The target was a murein L,D-transpeptidase catalytic domain family protein, represented by this sequence: MSLRLLTPLLIGLALTVPAAGQSPALRDSGAAEPGSAGRWPAQAVPNAGQKAGQSPALLAEMLSRAAPAADRKVLQLATTALQCALRQPNSTVDPTRLAVIDYSRPSIEQRLWVFDVTQQKLLYQEWVAHGRNSGSNRTEHFSNRDGSFMSSLGGFTARETYMGGNGYSLRLDGLEPGFNDNARDRAIVMHGAPYVNPSVAQLQGRLGRSLGCPAVRLKVAKPLINSLRGGAFVFAYYPDKEWLEHSRLLAPDCGGRAG

The starting design was a 92-residue minibinder: SEFEKVKEESKDFLDFLEELHEPANKEEAEEQKKEFKKLKKKVEKLIKKLEKKPEKYGNYIDHLKEALRAAEKTVDYHYRKAHGLPLKEDNF

This is the structural model for those sequences.
């Protein structure tokens, strides 16, 4: 009889958590899309946010506070891309989970961030490997082509898991034709790998490299993959001019019709 | 420098890690396991040497141990998969 686990319930701190949850507004309030200004009285406290009405820029600001090492401009692009992915017809993206990979950072830096979007909390900040033909310490070349051994850019939806040649693996569907839409056919997955390791990076001046997959430390792979499976949005950034200019996910109007 | 010697003594192991891909068949899985066993002994000997100066090398020691555990789990996974043995999810 350890009902005195009430101690854990002093976690009445949970009362301050917006455990009302993940943005039902992102799913339910589509039907009740009132002006956001008045429906979030707790918006004076930024951690709750106006989930349904919150601009990508405001969300990026909140996430930047949770992850000060992440580039604010990259987070702005990521939240814009998330909004655009959610607006696509028949979108299956889970609006509550976002992963951001900043390939403009050297591989020896932790350049992967995973967020709980609803609570605006950082869940992971980790190393992530790029494909061996994408570069050495810096990731400079990208491809959508099978057999390139290169990483690809843009927005992905994380899908199912399986036990493959790289162990526990998370399939990624690329959302951007021409940039990453071959990801499933190329078997681009997030997986753990023993060469993703700080001692490798420290001794070699770069992280170990994959054949194109975003690989993470084996130690964290399972819980990190489990936090993303089933719809999380994964955003892989590099300041590639062709991608920045032509991606519909990066446009403020989501590549909307001029009409 | 002494750091360069640590780098040299660990080089074969670090190269092994980067090339530690799924073996094409049972024979390659067996060779991978044999090579790992040799490298493990060499790295453990290096770790013992580094442990004589823990304030200088403590972080490197921890990272090498993590790399050894990760490699062992990966080699075991590859071996089991290639031989049709039951897979262990807690290896990952």

The site centred on a target helix bearing Ser199, Val200, Leu203 and Gln204, and the preceding loop with Pro194 and Tyr195. It also included a glycine-rich loop from Met163 to Gly167 and several arginines. The binder met this surface mainly with its first and third helices. All structures and outcomes described here were computed predictions, untested by experiment.

The first round changed binder serine 10 to alanine and tyrosine 77 to phenylalanine. Ser10, in the first helix, grazed target Leu203; Tyr77, in the third, lay against the glycine-rich loop and hydrogen-bonded to the Gly164 backbone. With these mutations, predicted affinity fell. Ala10 touched what serine had, whereas Phe77 lost the hydrogen bond, making the missing hydroxyl the likelier cause.

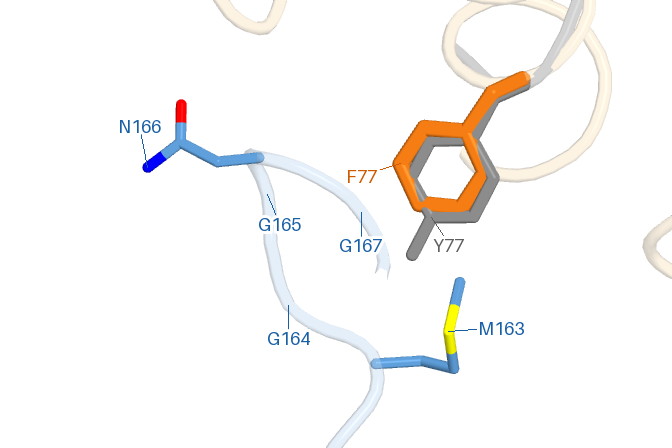
Tyrosine 77 to phenylalanine beside target Met163 to Gly167, with the old side chain gray, the new one orange and target residues blue. Dashes in these pictures mark polar contacts in a single prediction; the description keeps to bonds found in a majority of the models.

The second round changed tyrosine 60 to isoleucine, at a third-helix position resting on target Gln202. Judged against the start, the modelled hold was firmer, and this variant became the parent sequence. Ile60 still rested on Gln202, so the contacts did not explain the gain.

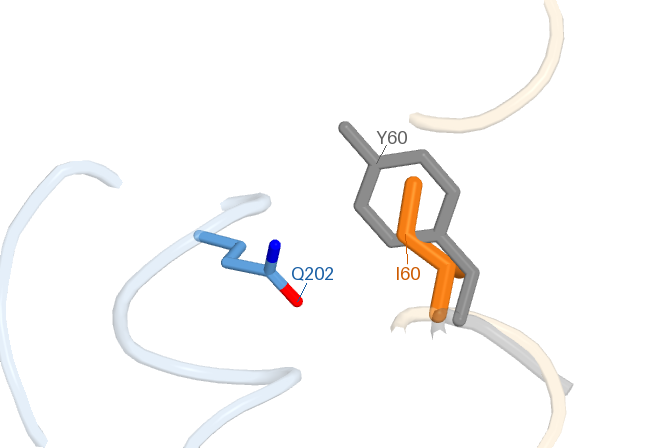
Tyrosine 60 to isoleucine beside target Gln202.

The third round changed histidine 83 to lysine, at a third-helix position without lasting target contact. The variant roughly matched the parent sequence in predicted binding and was not kept. Lys83 also stayed clear of the target, which probably explained the indifference.

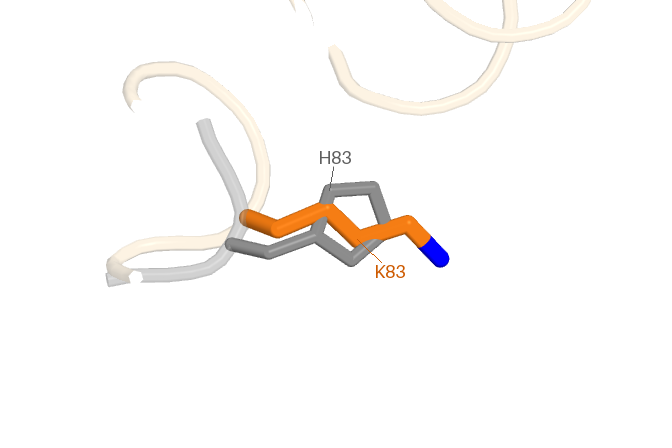
Histidine 83 to lysine, with no target residue near enough to draw.

The fourth round changed leucine 17 to lysine and isoleucine 60 to glutamine. Binder Leu17 had nestled against target Pro194 and Tyr195, and Ile60 against Gln202. Afterward, the expected affinity was much lower, and no reliable binding arrangement emerged. A charge placed against two rings was a plausible cause, although Gln60 could have contributed.

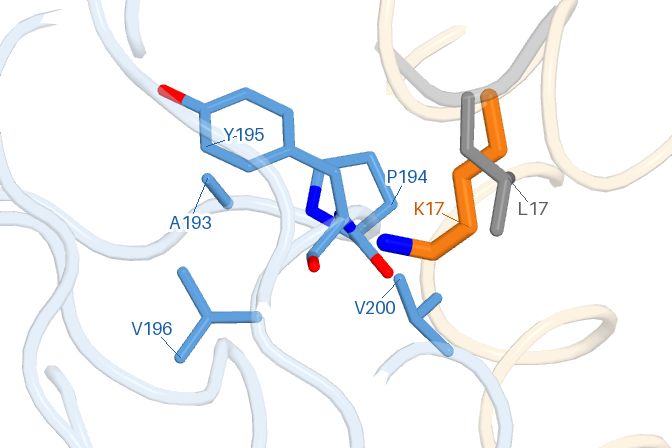
Leucine 17 to lysine, laid onto the earlier pose, near target Pro194, Tyr195 and Val200.

The fifth round changed lysine 56 to glutamine and alanine 67 to glutamate, both in the third helix. Lys56 had no steady partner, and Ala67 brushed target Asn197 and Ser199. In computed binding, this was a long step backward, and the binder could not be placed with confidence. Glutamate may have been too large or too polar for the space alanine had occupied.

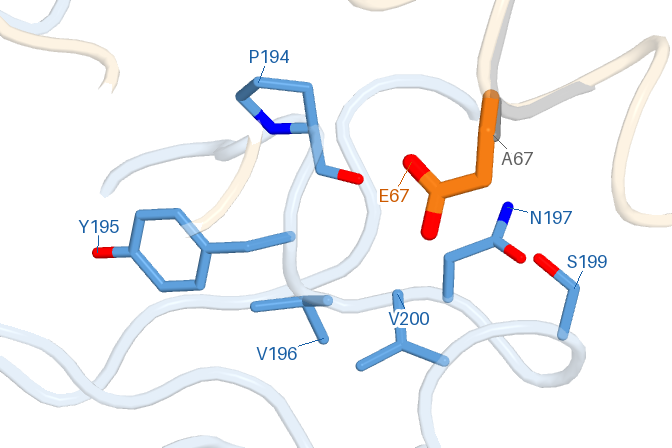
Alanine 67 to glutamate, laid onto the earlier pose, near target Pro194, Asn197 and Ser199.

The sixth round changed valine 6 to serine, alanine 67 to glutamine and lysine 73 to glutamine. Val6 had leaned on target Leu203 and Lys73 on Leu218, with Ala67 near Asn197 and Ser199. Predicted affinity dropped sharply. In a different pose, Gln67 bonded to the target's Pro194 backbone and met Val200, while Ser6 only skimmed Leu203 and Gln73 lost contact. The new hydrogen bond apparently could not offset lost nonpolar packing or crowding at position 67.

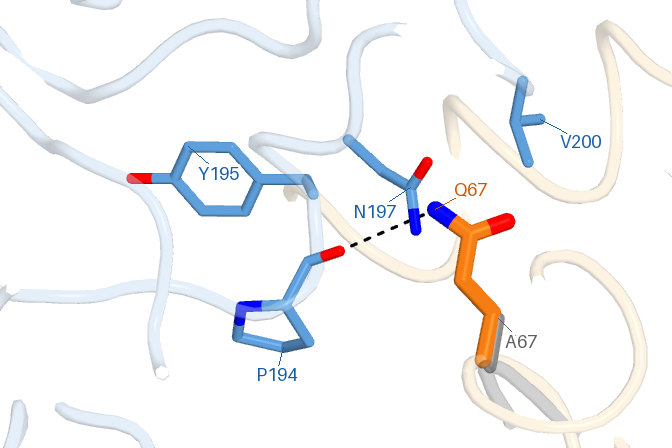
Alanine 67 to glutamine near target Pro194 and Val200, with the old binder laid onto the new pose.

The seventh round changed aspartate 15 to alanine, glutamate 66 to leucine and phenylalanine 92 to isoleucine. Asp15 had grazed target Gln204, Glu66 had paired with Arg217 and touched Lys219, and the terminal Phe92 had rested on Met163. Against the parent sequence, the modelled grip was far looser. The binder shifted, Ala15 lost contact, Leu66 merely brushed Lys219, and Ile92 met target Gly167. The broken salt bridge was one possible cause among several.

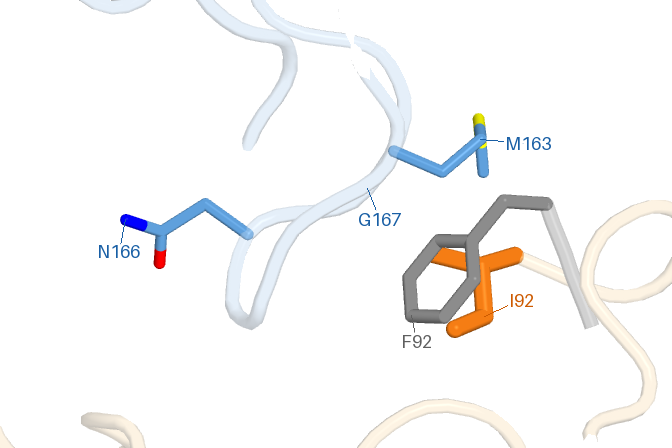
Phenylalanine 92 to isoleucine near target Met163, Asn166 and Gly167, with the old binder laid onto the new pose.

The eighth round changed glutamate 22 to aspartate, tyrosine 77 to arginine and asparagine 91 to lysine. Of the two binder loop residues, Glu22 had touched target Gly165 and Asn91 had no steady partner; Tyr77 had covered the glycine-rich loop. The variant was predicted to underperform the parent sequence badly. Asp22 and Lys91 behaved like their predecessors, but the pose shifted, and Arg77 bonded to the Gly164 and Gly165 backbones without reproducing the ring's packing. Glycines leave backbone exposed, and a flat ring probably suited that surface better.

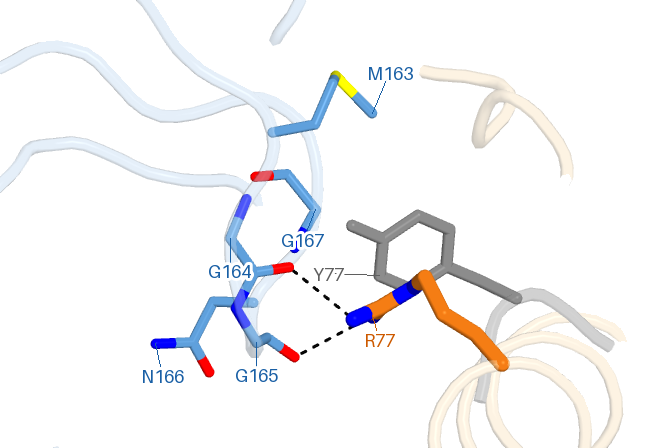
Tyrosine 77 to arginine beside target Met163 to Gly167.

The ninth round changed lysine 7 to tyrosine and serine 10 to phenylalanine. Both first-helix residues had touched target Leu203, Ser10 only lightly. After these mutations, computed affinity was lower. Tyr7 reached target Leu203 and Gln204, and Phe10 reached Val200, but in a different pose, suggesting that the two rings did not fit the earlier arrangement.

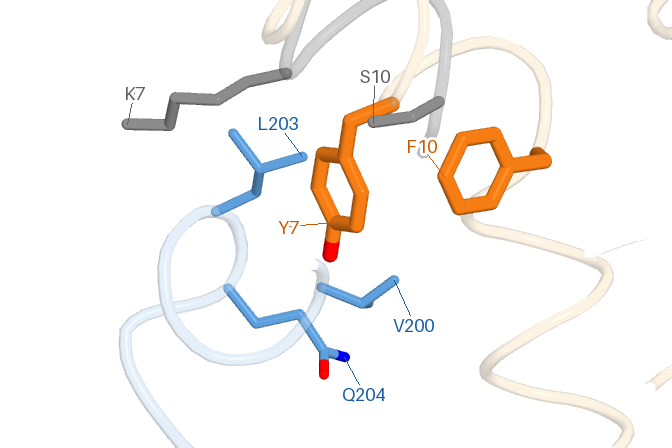
Lysine 7 to tyrosine and serine 10 to phenylalanine beside target Val200, Leu203 and Gln204.

The tenth round changed leucine 17 to arginine, glutamate 19 to histidine and glutamate 89 to methionine. Leu17 had lain on target Pro194 and Tyr195, Glu19 had formed a salt bridge with Arg132, and Glu89 had no lasting contact. For predicted binding, this was a major setback, with no dependable pose. The result echoed the fourth round's positive charge at position 17, though removing the salt bridge may also have mattered.

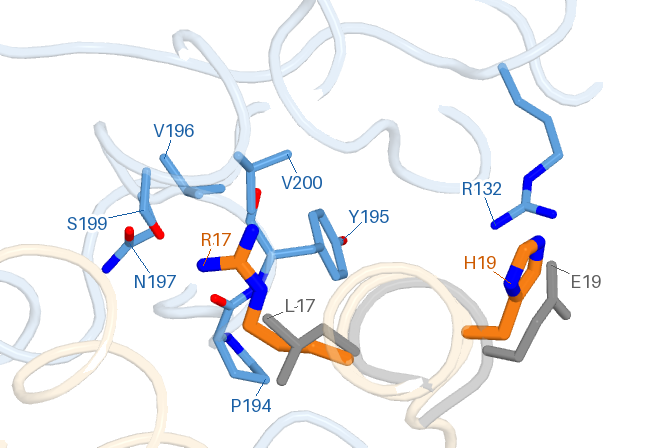
Leucine 17 to arginine and glutamate 19 to histidine, laid onto the earlier pose, near target Arg132, Pro194 and Tyr195.

The eleventh round changed serine 10 to alanine and leucine 14 to phenylalanine. Ser10 had skimmed target Leu203, while Leu14 had sat against Val200, Leu203 and Gln204. Expected affinity rose, and both mutations joined Ile60 in the parent sequence. Ala10 added no contact, but Phe14 kept leucine's partners and extended to Ser199. Elsewhere, binder Ala67 settled against target Asn197, and His78 bonded to the Gly165 backbone. Broader coverage of the target helix was the likely benefit.

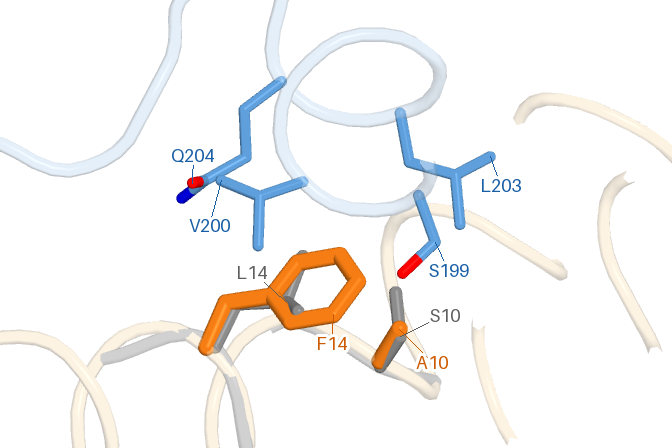
Leucine 14 to phenylalanine and serine 10 to alanine near target Ser199, Val200, Leu203 and Gln204, with the old binder laid onto the new pose.

The twelfth round returned phenylalanine 14 to leucine, removing the ring that spanned target Ser199 to Gln204. Relative to the parent sequence, the modelled hold was looser. Leu14 fell short of Ser199, and binder Glu18 and His63 lost backbone hydrogen bonds. This single mutation showed that the predictions preferred phenylalanine in this background.

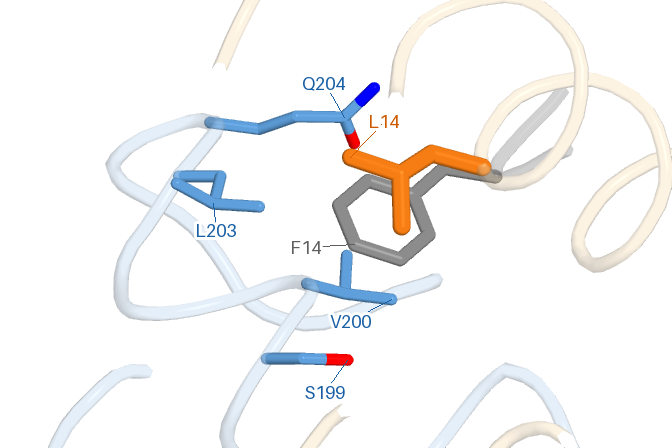
Phenylalanine 14 to leucine beside target Ser199, Val200, Leu203 and Gln204.

The thirteenth round changed glutamate 66 to arginine, tyrosine 77 to alanine and phenylalanine 92 to methionine. Glu66 had engaged target Arg217 and Lys219, Tyr77 the glycine-rich loop, and Phe92 Met163 and Tyr168. The variant trailed the parent sequence by far in predicted binding. The pose shifted, Ala77 and Met92 lost steady contact, and Arg66 only grazed target Ser199. Charge reversal and the loss of two rings could each have contributed.

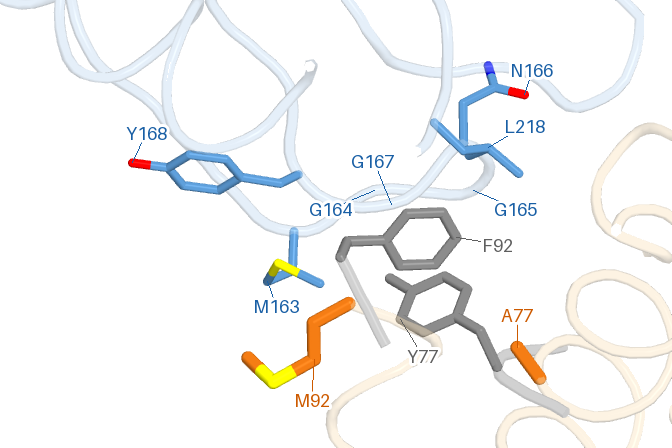
Phenylalanine 92 to methionine and tyrosine 77 to alanine near target Met163 to Tyr168 and Leu218.

The fourteenth round changed phenylalanine 14 to leucine, histidine 63 to phenylalanine and aspartate 90 to isoleucine. Phe14 had covered the target helix; His63 had touched target Pro198 and Ser199 and made a backbone hydrogen bond with Asn197; Asp90 had no steady partner. Afterward, computed affinity was higher, and all three mutations were kept. In a shifted pose, Phe63 lay against target Asn197, Ser199, Val200 and Leu203, Ile90 met Gly165, and Leu14 retained Leu203 and Gln204. Binder Glu18 gained a salt bridge with target Arg132. Phe63 may have taken over the surface Phe14 had covered, although no variant isolated its effect.

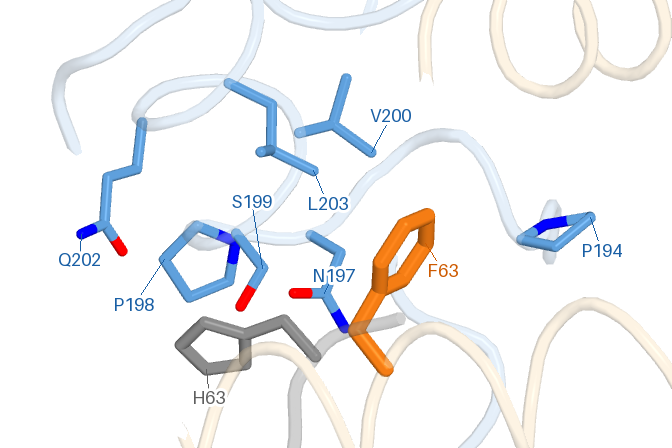
Histidine 63 to phenylalanine near target Asn197, Ser199, Val200 and Leu203.

This variant was the best overall and was predicted to bind far better than the start, from which it differed by Ala10, Ile60, Phe63 and Ile90: SEFEKVKEEAKDFLDFLEELHEPANKEEAEEQKKEFKKLKKKVEKLIKKLEKKPEKYGNIIDFLKEALRAAEKTVDYHYRKAHGLPLKEINF

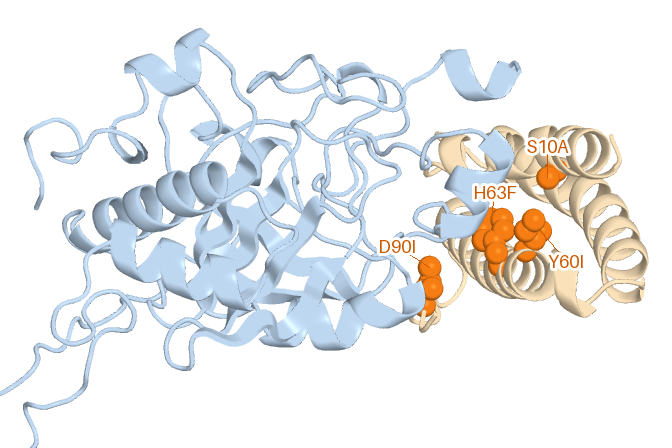
The final complex, with the target pale blue, the binder pale orange and side chains differing from the start as orange spheres.

The predictions favored nonpolar coverage of target Val200 and Leu203, with phenylalanine at binder position 14, or at 63 alongside Leu14, and isoleucine over tyrosine at 60. The better designs kept tyrosine at 77 against the glycine-rich loop, phenylalanine at 92, leucine at 17, and glutamates at 18 and 19 facing the target's arginines. They also kept Glu66, although its salt bridge was absent from the final pose. The changes to avoid, inferred from combined mutations, were positive charge at 17, long polar side chains at 67, paired rings at 7 and 10, and replacement of Glu66, Tyr77 or Phe92.